# Side-chain replacements in a nanobody designed against YbeY

The target is the endoribonuclease YbeY from Chloroflexota.

Target sequence: MAPPPPVYDISIEIDETITDPIDIAAIRSAIETTLRRLNVQEAGLTVVLTTDEYVRTLNAQYRGFDEPTDVLSFAAQENLPDTPSLALPEEALAEVQHYLGDLVIAYPYSVRQAAHYGNSVTAELQLLVVHGVLHLLGYDHDDKASERTMEALQEEILAQFGHAALARRVYE

Starting nanobody, numbered sequentially along the chain: QLQLVESGGGLVQAGGSLRLSCTASGSIVYGGWFRQGPGKEREFVAYILISTGKIYYADSVKGRFTISRDNAKNTLYLQMNSLKSEDTAVYYCAALILLSLEPDVWGKGTRVTVSS

Folding the sequences together gives this model.
Amino acid sequence: MAPPPPVYDISIEIDETITDPIDIAAIRSAIETTLRRLNVQEAGLTVVLTTDEYVRTLNAQYRGFDEPTDVLSFAAQENLPDTPSLALPEEALAEVQHYLGDLVIAYPYSVRQAAHYGNSVTAELQLLVVHGVLHLLGYDHDDKASERTMEALQEEILAQFGHAALARRVYE
Amino acid sequence: QLQLVESGGGLVQAGGSLRLSCTASGSIVYGGWFRQGPGKEREFVAYILISTGKIYYADSVKGRFTISRDNAKNTLYLQMNSLKSEDTAVYYCAALILLSLEPDVWGKGTRVTVSS
């Protein structure tokens, strides 16, 4: 049986207060390249470009850090003890099971970071979504070995867009 | 806190119609309707994946029930037409809400009773 081509369902939502032109195709391409590099055959996810204040509120509420951050990852998990299993048709269940989760990006913060380092906003957003997708796939940087693995993947992927050097900056 | 609130249940005569609503505290990524009749296990009724627009129905309700959405109101609807006595059940909404730590949230249910 021949494997089907990869199927990615990537939604990008932009807060109505953000009026800048945003290169959606470049963001989508970075996400897809990451998923392909990790051999993900089917996946769904949502990227939310929003305000610094909203990200700060989420970060404080869900991660316990009352400080700015550039991206948050919300993995789709079945964490509550009394959540009933969904008895969906096989086709629907497969699509639900392939949903990775959500990425939330502090867009104005990202613009300032891009300017600070002399990079385009597009390159900055590509860095953030590559980093975020790796988190949704279960990568972390809790110790030096996992940090090195994640940085190497980010560098490899971003090199395809001419931005390999950005991978070393993510933790600052 | 994260919530789903169902409404629109009630008593209706066979052959009649009823519209259920499910309002979420945030944007719905995917979600749908399930039901549990007297002495029966909970069963799938209808489901929608918002980003793709794909919709799924249980065979027992195809052609009679229609799921729809109002994204601006974070609301799912279930239009139930040509109701039968076997549609009598507590109807539950379940959804994944964008930016939540809880992958699936369930409402408390709304009762639909179809009389002869």

All structures and effects described here come from computation, and none has been measured in an experiment.

1. With serine in place of Lys54 and arginine in place of Leu96, the nanobody's predicted binding is greatly improved over the starting design. Ser54 hydrogen-bonds to target Glu95, where lysine formed a salt bridge. Arg96 keeps leucine's contact with target Tyr99 and adds packing against Ala76, a hydrogen bond to the Phe74 backbone and a salt bridge with Asp102. Binder Leu99 also gains contact with target Val48 and Phe74. Arginine's reach and charge offer a plausible explanation, although the effects of the two replacements cannot be separated. This variant becomes the reference, the design on which further replacements are made and judged.

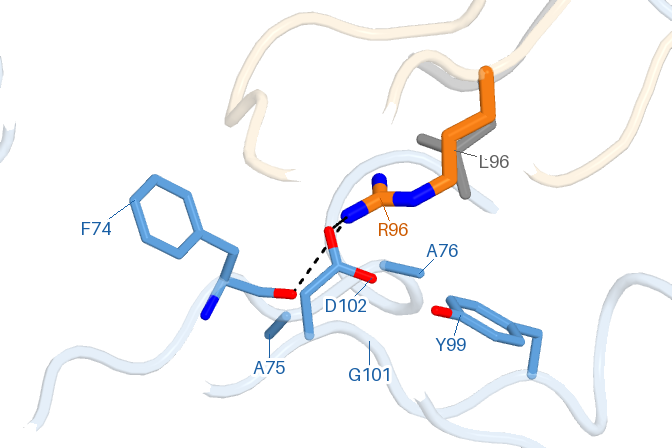
Arginine (orange) in place of binder Leu96 (gray), with target residues including Phe74, Ala76, Tyr99 and Asp102 in blue. Only one of the repeated predictions is pictured each time, with dashes for its possible hydrogen bonds; only those that persist from model to model count as bonds in the text.

2. Asparagine in place of Asp104 improves the modelled interface. The aspartate rests against target Leu86, whereas the asparagine makes no lasting contact in this model, so direct contacts do not explain the gain. Removing a negative charge near an acidic target may help. Asn104 joins the reference.

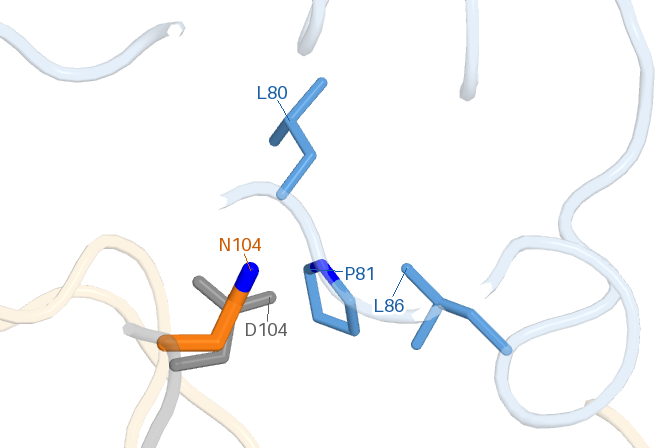
Asparagine in place of binder Asp104, with target Leu80, Pro81 and Leu86.

3. Tyrosine in place of Ser100 leaves predicted binding essentially unchanged. Serine only grazes target Phe74 and Asp102, and the much larger ring merely brushes these and Tyr62. Meanwhile, binder Leu101 loses its packing against target Phe74. The reference keeps serine.

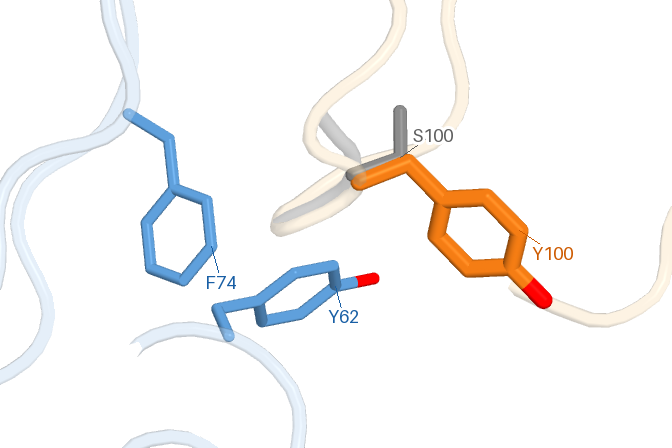
Tyrosine in place of binder Ser100, with target Tyr62 and Phe74.

4. With lysine in place of Tyr30, the nanobody is much less likely to bind, by the model. Tyrosine lies against target Val96 and Tyr99. Lysine still touches Val96, hydrogen-bonds to its backbone and forms a salt bridge with target Glu78, which binder Pro103 now also meets. The contact with Tyr99 is gone, however, and the new polar interactions apparently cannot substitute for an aromatic ring on this hydrophobic patch. Tyr30 stays.

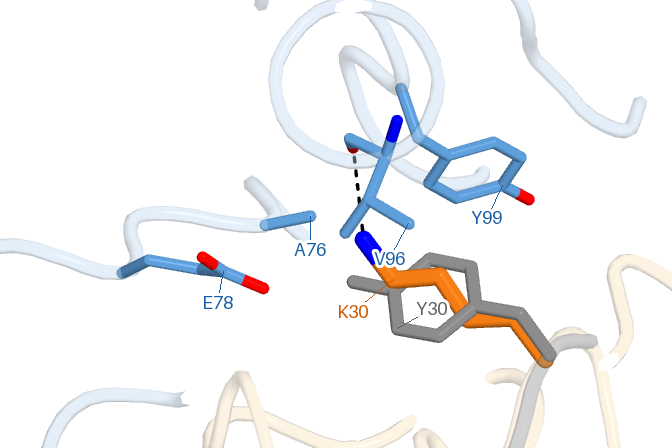
Lysine in place of binder Tyr30, with target Glu78, Val96 and Tyr99.

5. Glycine in place of Tyr30, together with phenylalanine in place of Leu101, is predicted to impair binding severely. Glycine has no side chain and gives up the packing against target Val96 and Tyr99, while Phe101 meets target Tyr62 and Phe74 just as leucine does. Given variant 4, the missing tyrosine is the likelier cause, though a cost from phenylalanine cannot be excluded. Neither replacement is kept.

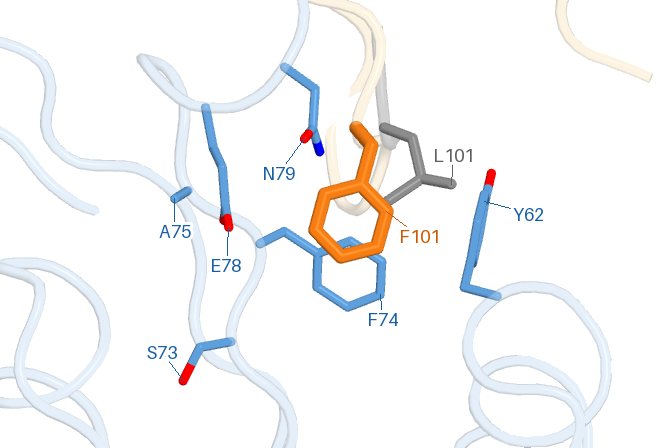
Phenylalanine in place of binder Leu101, with target residues including Tyr62 and Phe74.

6. Phenylalanine in place of Leu49 is predicted to improve binding. Leucine contacts only target Glu95, whereas the ring extends across Ala92, Glu95 and Val96, on neighbouring turns of a helix. Broader coverage of this partly nonpolar face probably accounts for the gain. Phe49 is carried into the reference.

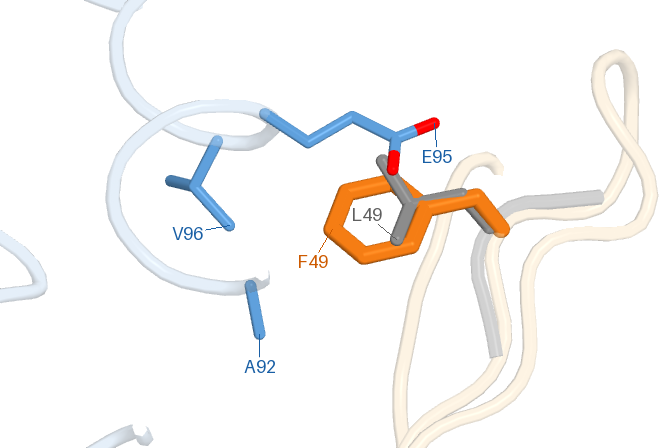
Phenylalanine in place of binder Leu49, with target Ala92, Glu95 and Val96.

7. With threonine in place of Ser51, the modelled interface is about as good as before. Both side chains carry a hydroxyl and hydrogen-bond to target Asp9, and the added methyl group finds no new partner. Ser51 is retained.

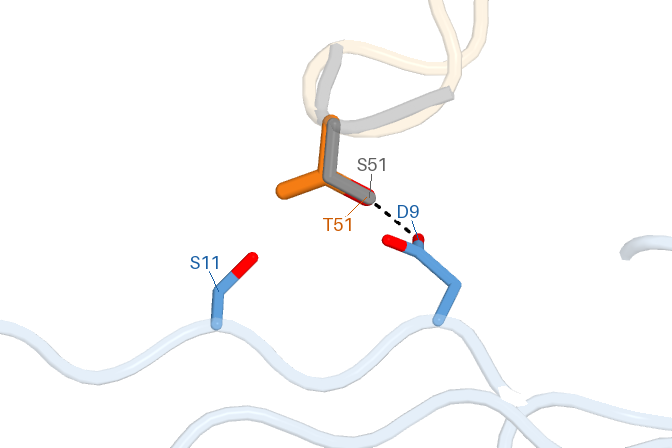
Threonine in place of binder Ser51, with target Asp9 and Ser11.

8. Tryptophan in place of Asn104 makes little difference to predicted binding. In the current reference, asparagine touches target Leu86; tryptophan reaches Leu88 and Val96 instead. Binder Tyr47 gains contact with target Ala92 and a hydrogen bond to Glu95, while binder Tyr56 loses its own bond to that glutamate. Binder Phe49 trades target Ala92 and Val96 for Tyr99. These gains and losses seem to cancel, and Asn104 stays.

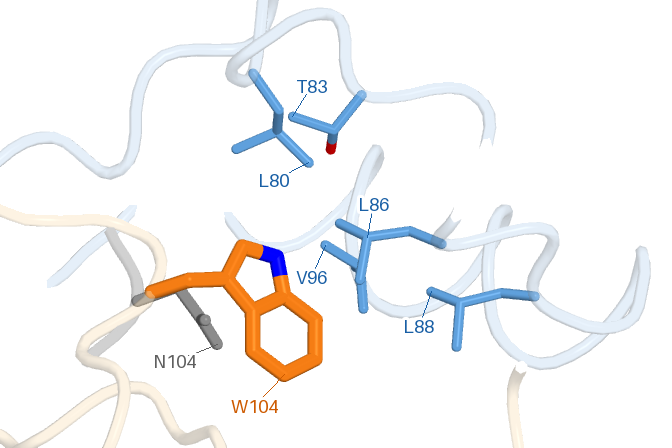
Tryptophan in place of binder Asn104, with target residues including Leu86, Leu88 and Val96.

9. A variant with phenylalanine in place of Leu99 and serine in place of Pro103 is about as likely to bind as the reference, by the model. Phe99 preserves leucine's packing against target Val48, Tyr54, Phe74, Asp102 and Val104, along with the backbone hydrogen bond to Asp102, and also reaches Leu58. Ser103 only skims target Ala76, Leu80 and Thr83, where proline sat against Leu80, and binder Leu98 loses target Val48. The pocket appears to have room for a ring, but either replacement could mask the other's effect. Neither is adopted.

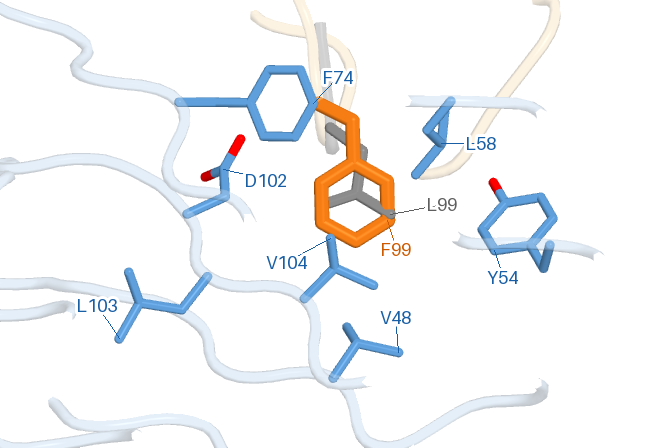
Phenylalanine in place of binder Leu99, with target Val48, Tyr54, Leu58, Phe74, Asp102 and Val104.

10. With tryptophan in place of Glu102, predicted binding is practically unchanged. The indole settles against target Leu80, which glutamate scarcely reaches, but this added contact with a loop seems to count for little. The reference keeps Glu102.

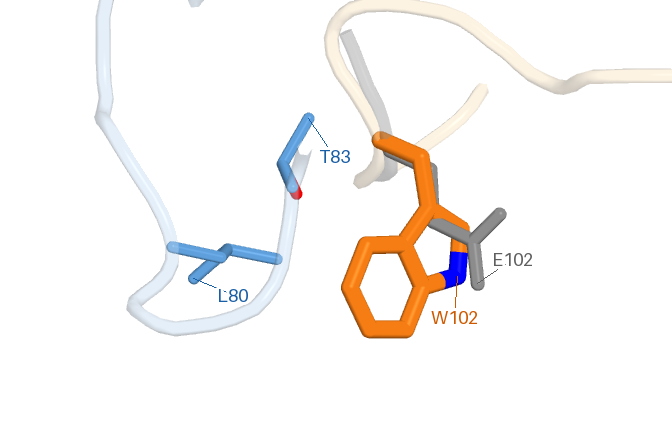
Tryptophan in place of binder Glu102, with target Leu80 and Thr83.

11. Leucine in place of Tyr56 is predicted to have little effect on binding. Tyrosine's packing against target Glu91 and Ala92 and its hydrogen bond to Glu95 give way to a contact with Pro89. Binder Tyr47 picks up Ala92 and a hydrogen bond to Glu95, which may compensate, and binder Phe49 changes partners as in variant 8. Tyr56 remains in the reference.

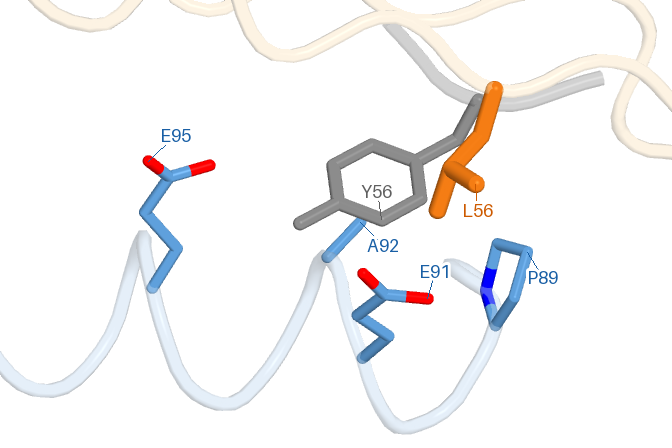
Leucine in place of binder Tyr56, with target Pro89, Glu91, Ala92 and Glu95.

12. With histidine in place of Asn104, the modelled interface neither improves nor deteriorates appreciably. Both residues lie against target Leu86. Asparagine, tryptophan and histidine fare alike here, suggesting that shape matters less than the absence of aspartate's charge. Asn104 is retained.

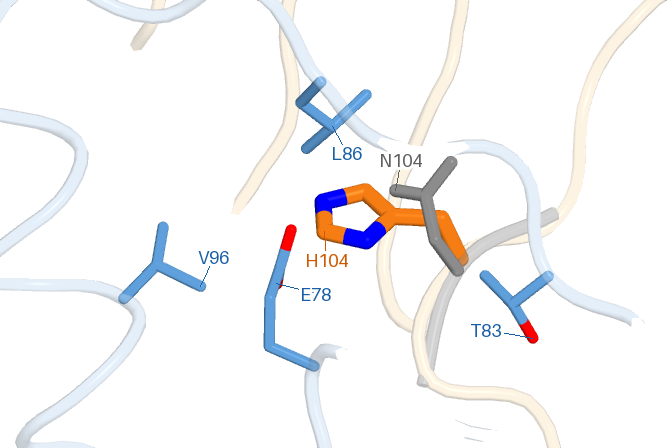
Histidine in place of binder Asn104, with target Glu78, Thr83, Leu86 and Val96.

13. Methionine in place of Leu101 leaves predicted binding about the same. Similar in size and also nonpolar, methionine meets the same aromatic target residues, Tyr62 and Phe74. The reference keeps leucine.

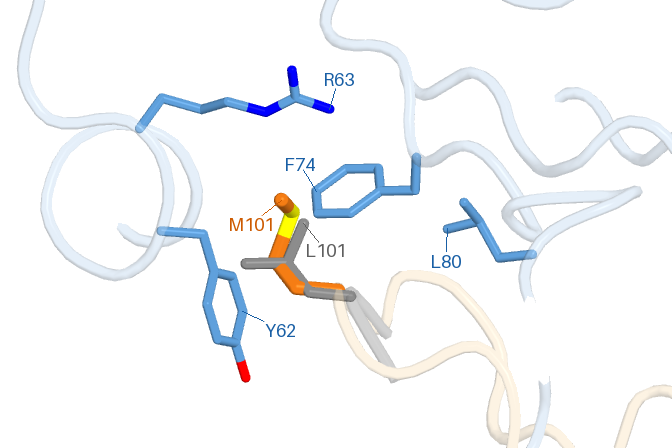
Methionine in place of binder Leu101, with target Tyr62, Arg63, Phe74 and Leu80.

14. Tyrosine in place of Arg96, combined with proline in place of Leu101, produces no clear change in predicted binding. Tyr96 lacks arginine's salt bridge and its bond to the target Phe74 backbone, yet still contacts target Ala76 and Tyr99, and both touches and hydrogen-bonds to Asp102. Pro101 keeps target Tyr62 but loses Phe74, and binder Asn104 parts from target Leu86. In this combination at least, a neutral hydrogen-bond donor appears able to stand in for a positive charge. Neither replacement is carried forward.

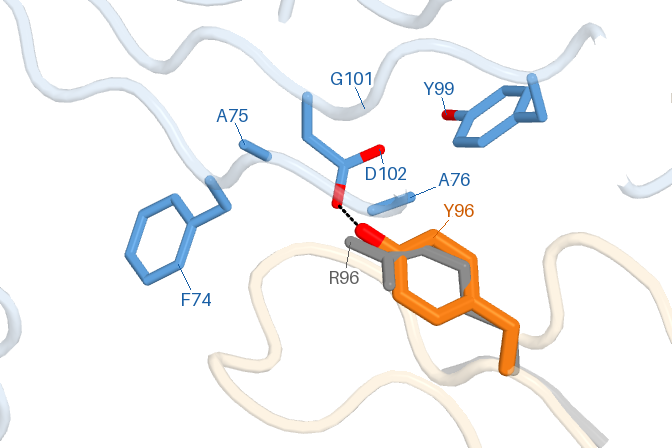
Tyrosine in place of binder Arg96, with target residues including Phe74, Ala76, Tyr99 and Asp102.

15. With asparagine in place of Leu98, the modelled interface deteriorates. Leucine fits against Thr46, Val48 and Asp102 on the target's strands, whereas asparagine makes only glancing contact with these and Glu13. Binder Arg96 also loses its hydrogen bond to the target Phe74 backbone. A polar amide probably covers this surface less well than a branched hydrocarbon. Leu98 stays.

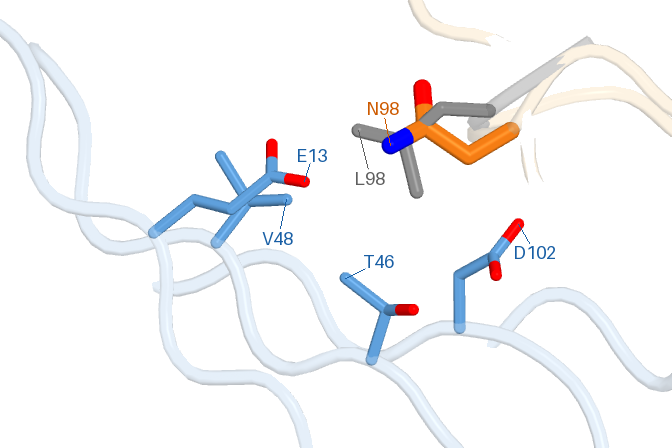
Asparagine in place of binder Leu98, with target Glu13, Thr46, Val48 and Asp102.

The best design overall is variant 6, which carries Phe49, Ser54, Arg96 and Asn104. By the model, it is far more likely to bind than the starting nanobody, and its interface is predicted with confidence.

Final sequence: QLQLVESGGGLVQAGGSLRLSCTASGSIVYGGWFRQGPGKEREFVAYIFISTGSIYYADSVKGRFTISRDNAKNTLYLQMNSLKSEDTAVYYCAARILLSLEPNVWGKGTRVTVSS

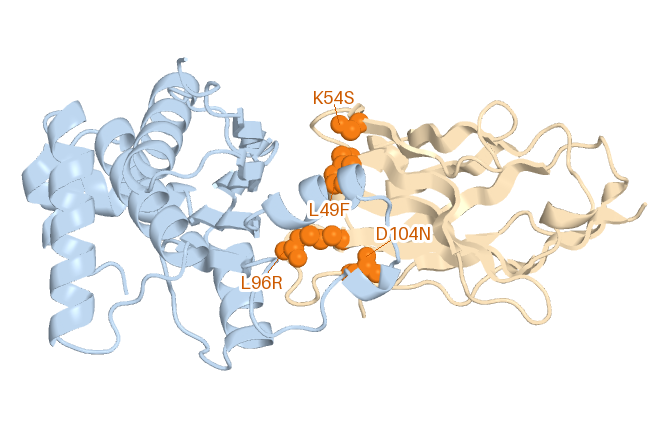
The final complex, with the target in pale blue, the binder in pale orange and the side chains that differ from the start as orange spheres.

Against this target, the predictions favor hydrophobic packing combined with hydrogen bonds to acidic side chains. Aromatic rings at binder positions 30 and 49 cover the target surface from Ala92 to Tyr99. Nonpolar residues at binder positions 98, 99 and 101 cover the target's strands and nearby tyrosines, with leucine sufficient at each. Position 96 appears to suit a large hydrogen-bond donor that reaches target Asp102, although both arginine and tyrosine are introduced only alongside another replacement.

Small hydroxyl-bearing residues at binder positions 51, 52 and 54 engage target Asp9 and Glu95. Binder Phe34, Phe44, Tyr47 and Trp106 line the target segment from Leu86 to Pro89, but their importance is untested. The predictions argue against replacing the ring at binder position 30 with lysine or glycine, placing a polar amide at 98 or keeping aspartate at 104, and they offer no reward for extra bulk at 100, 102 or 104.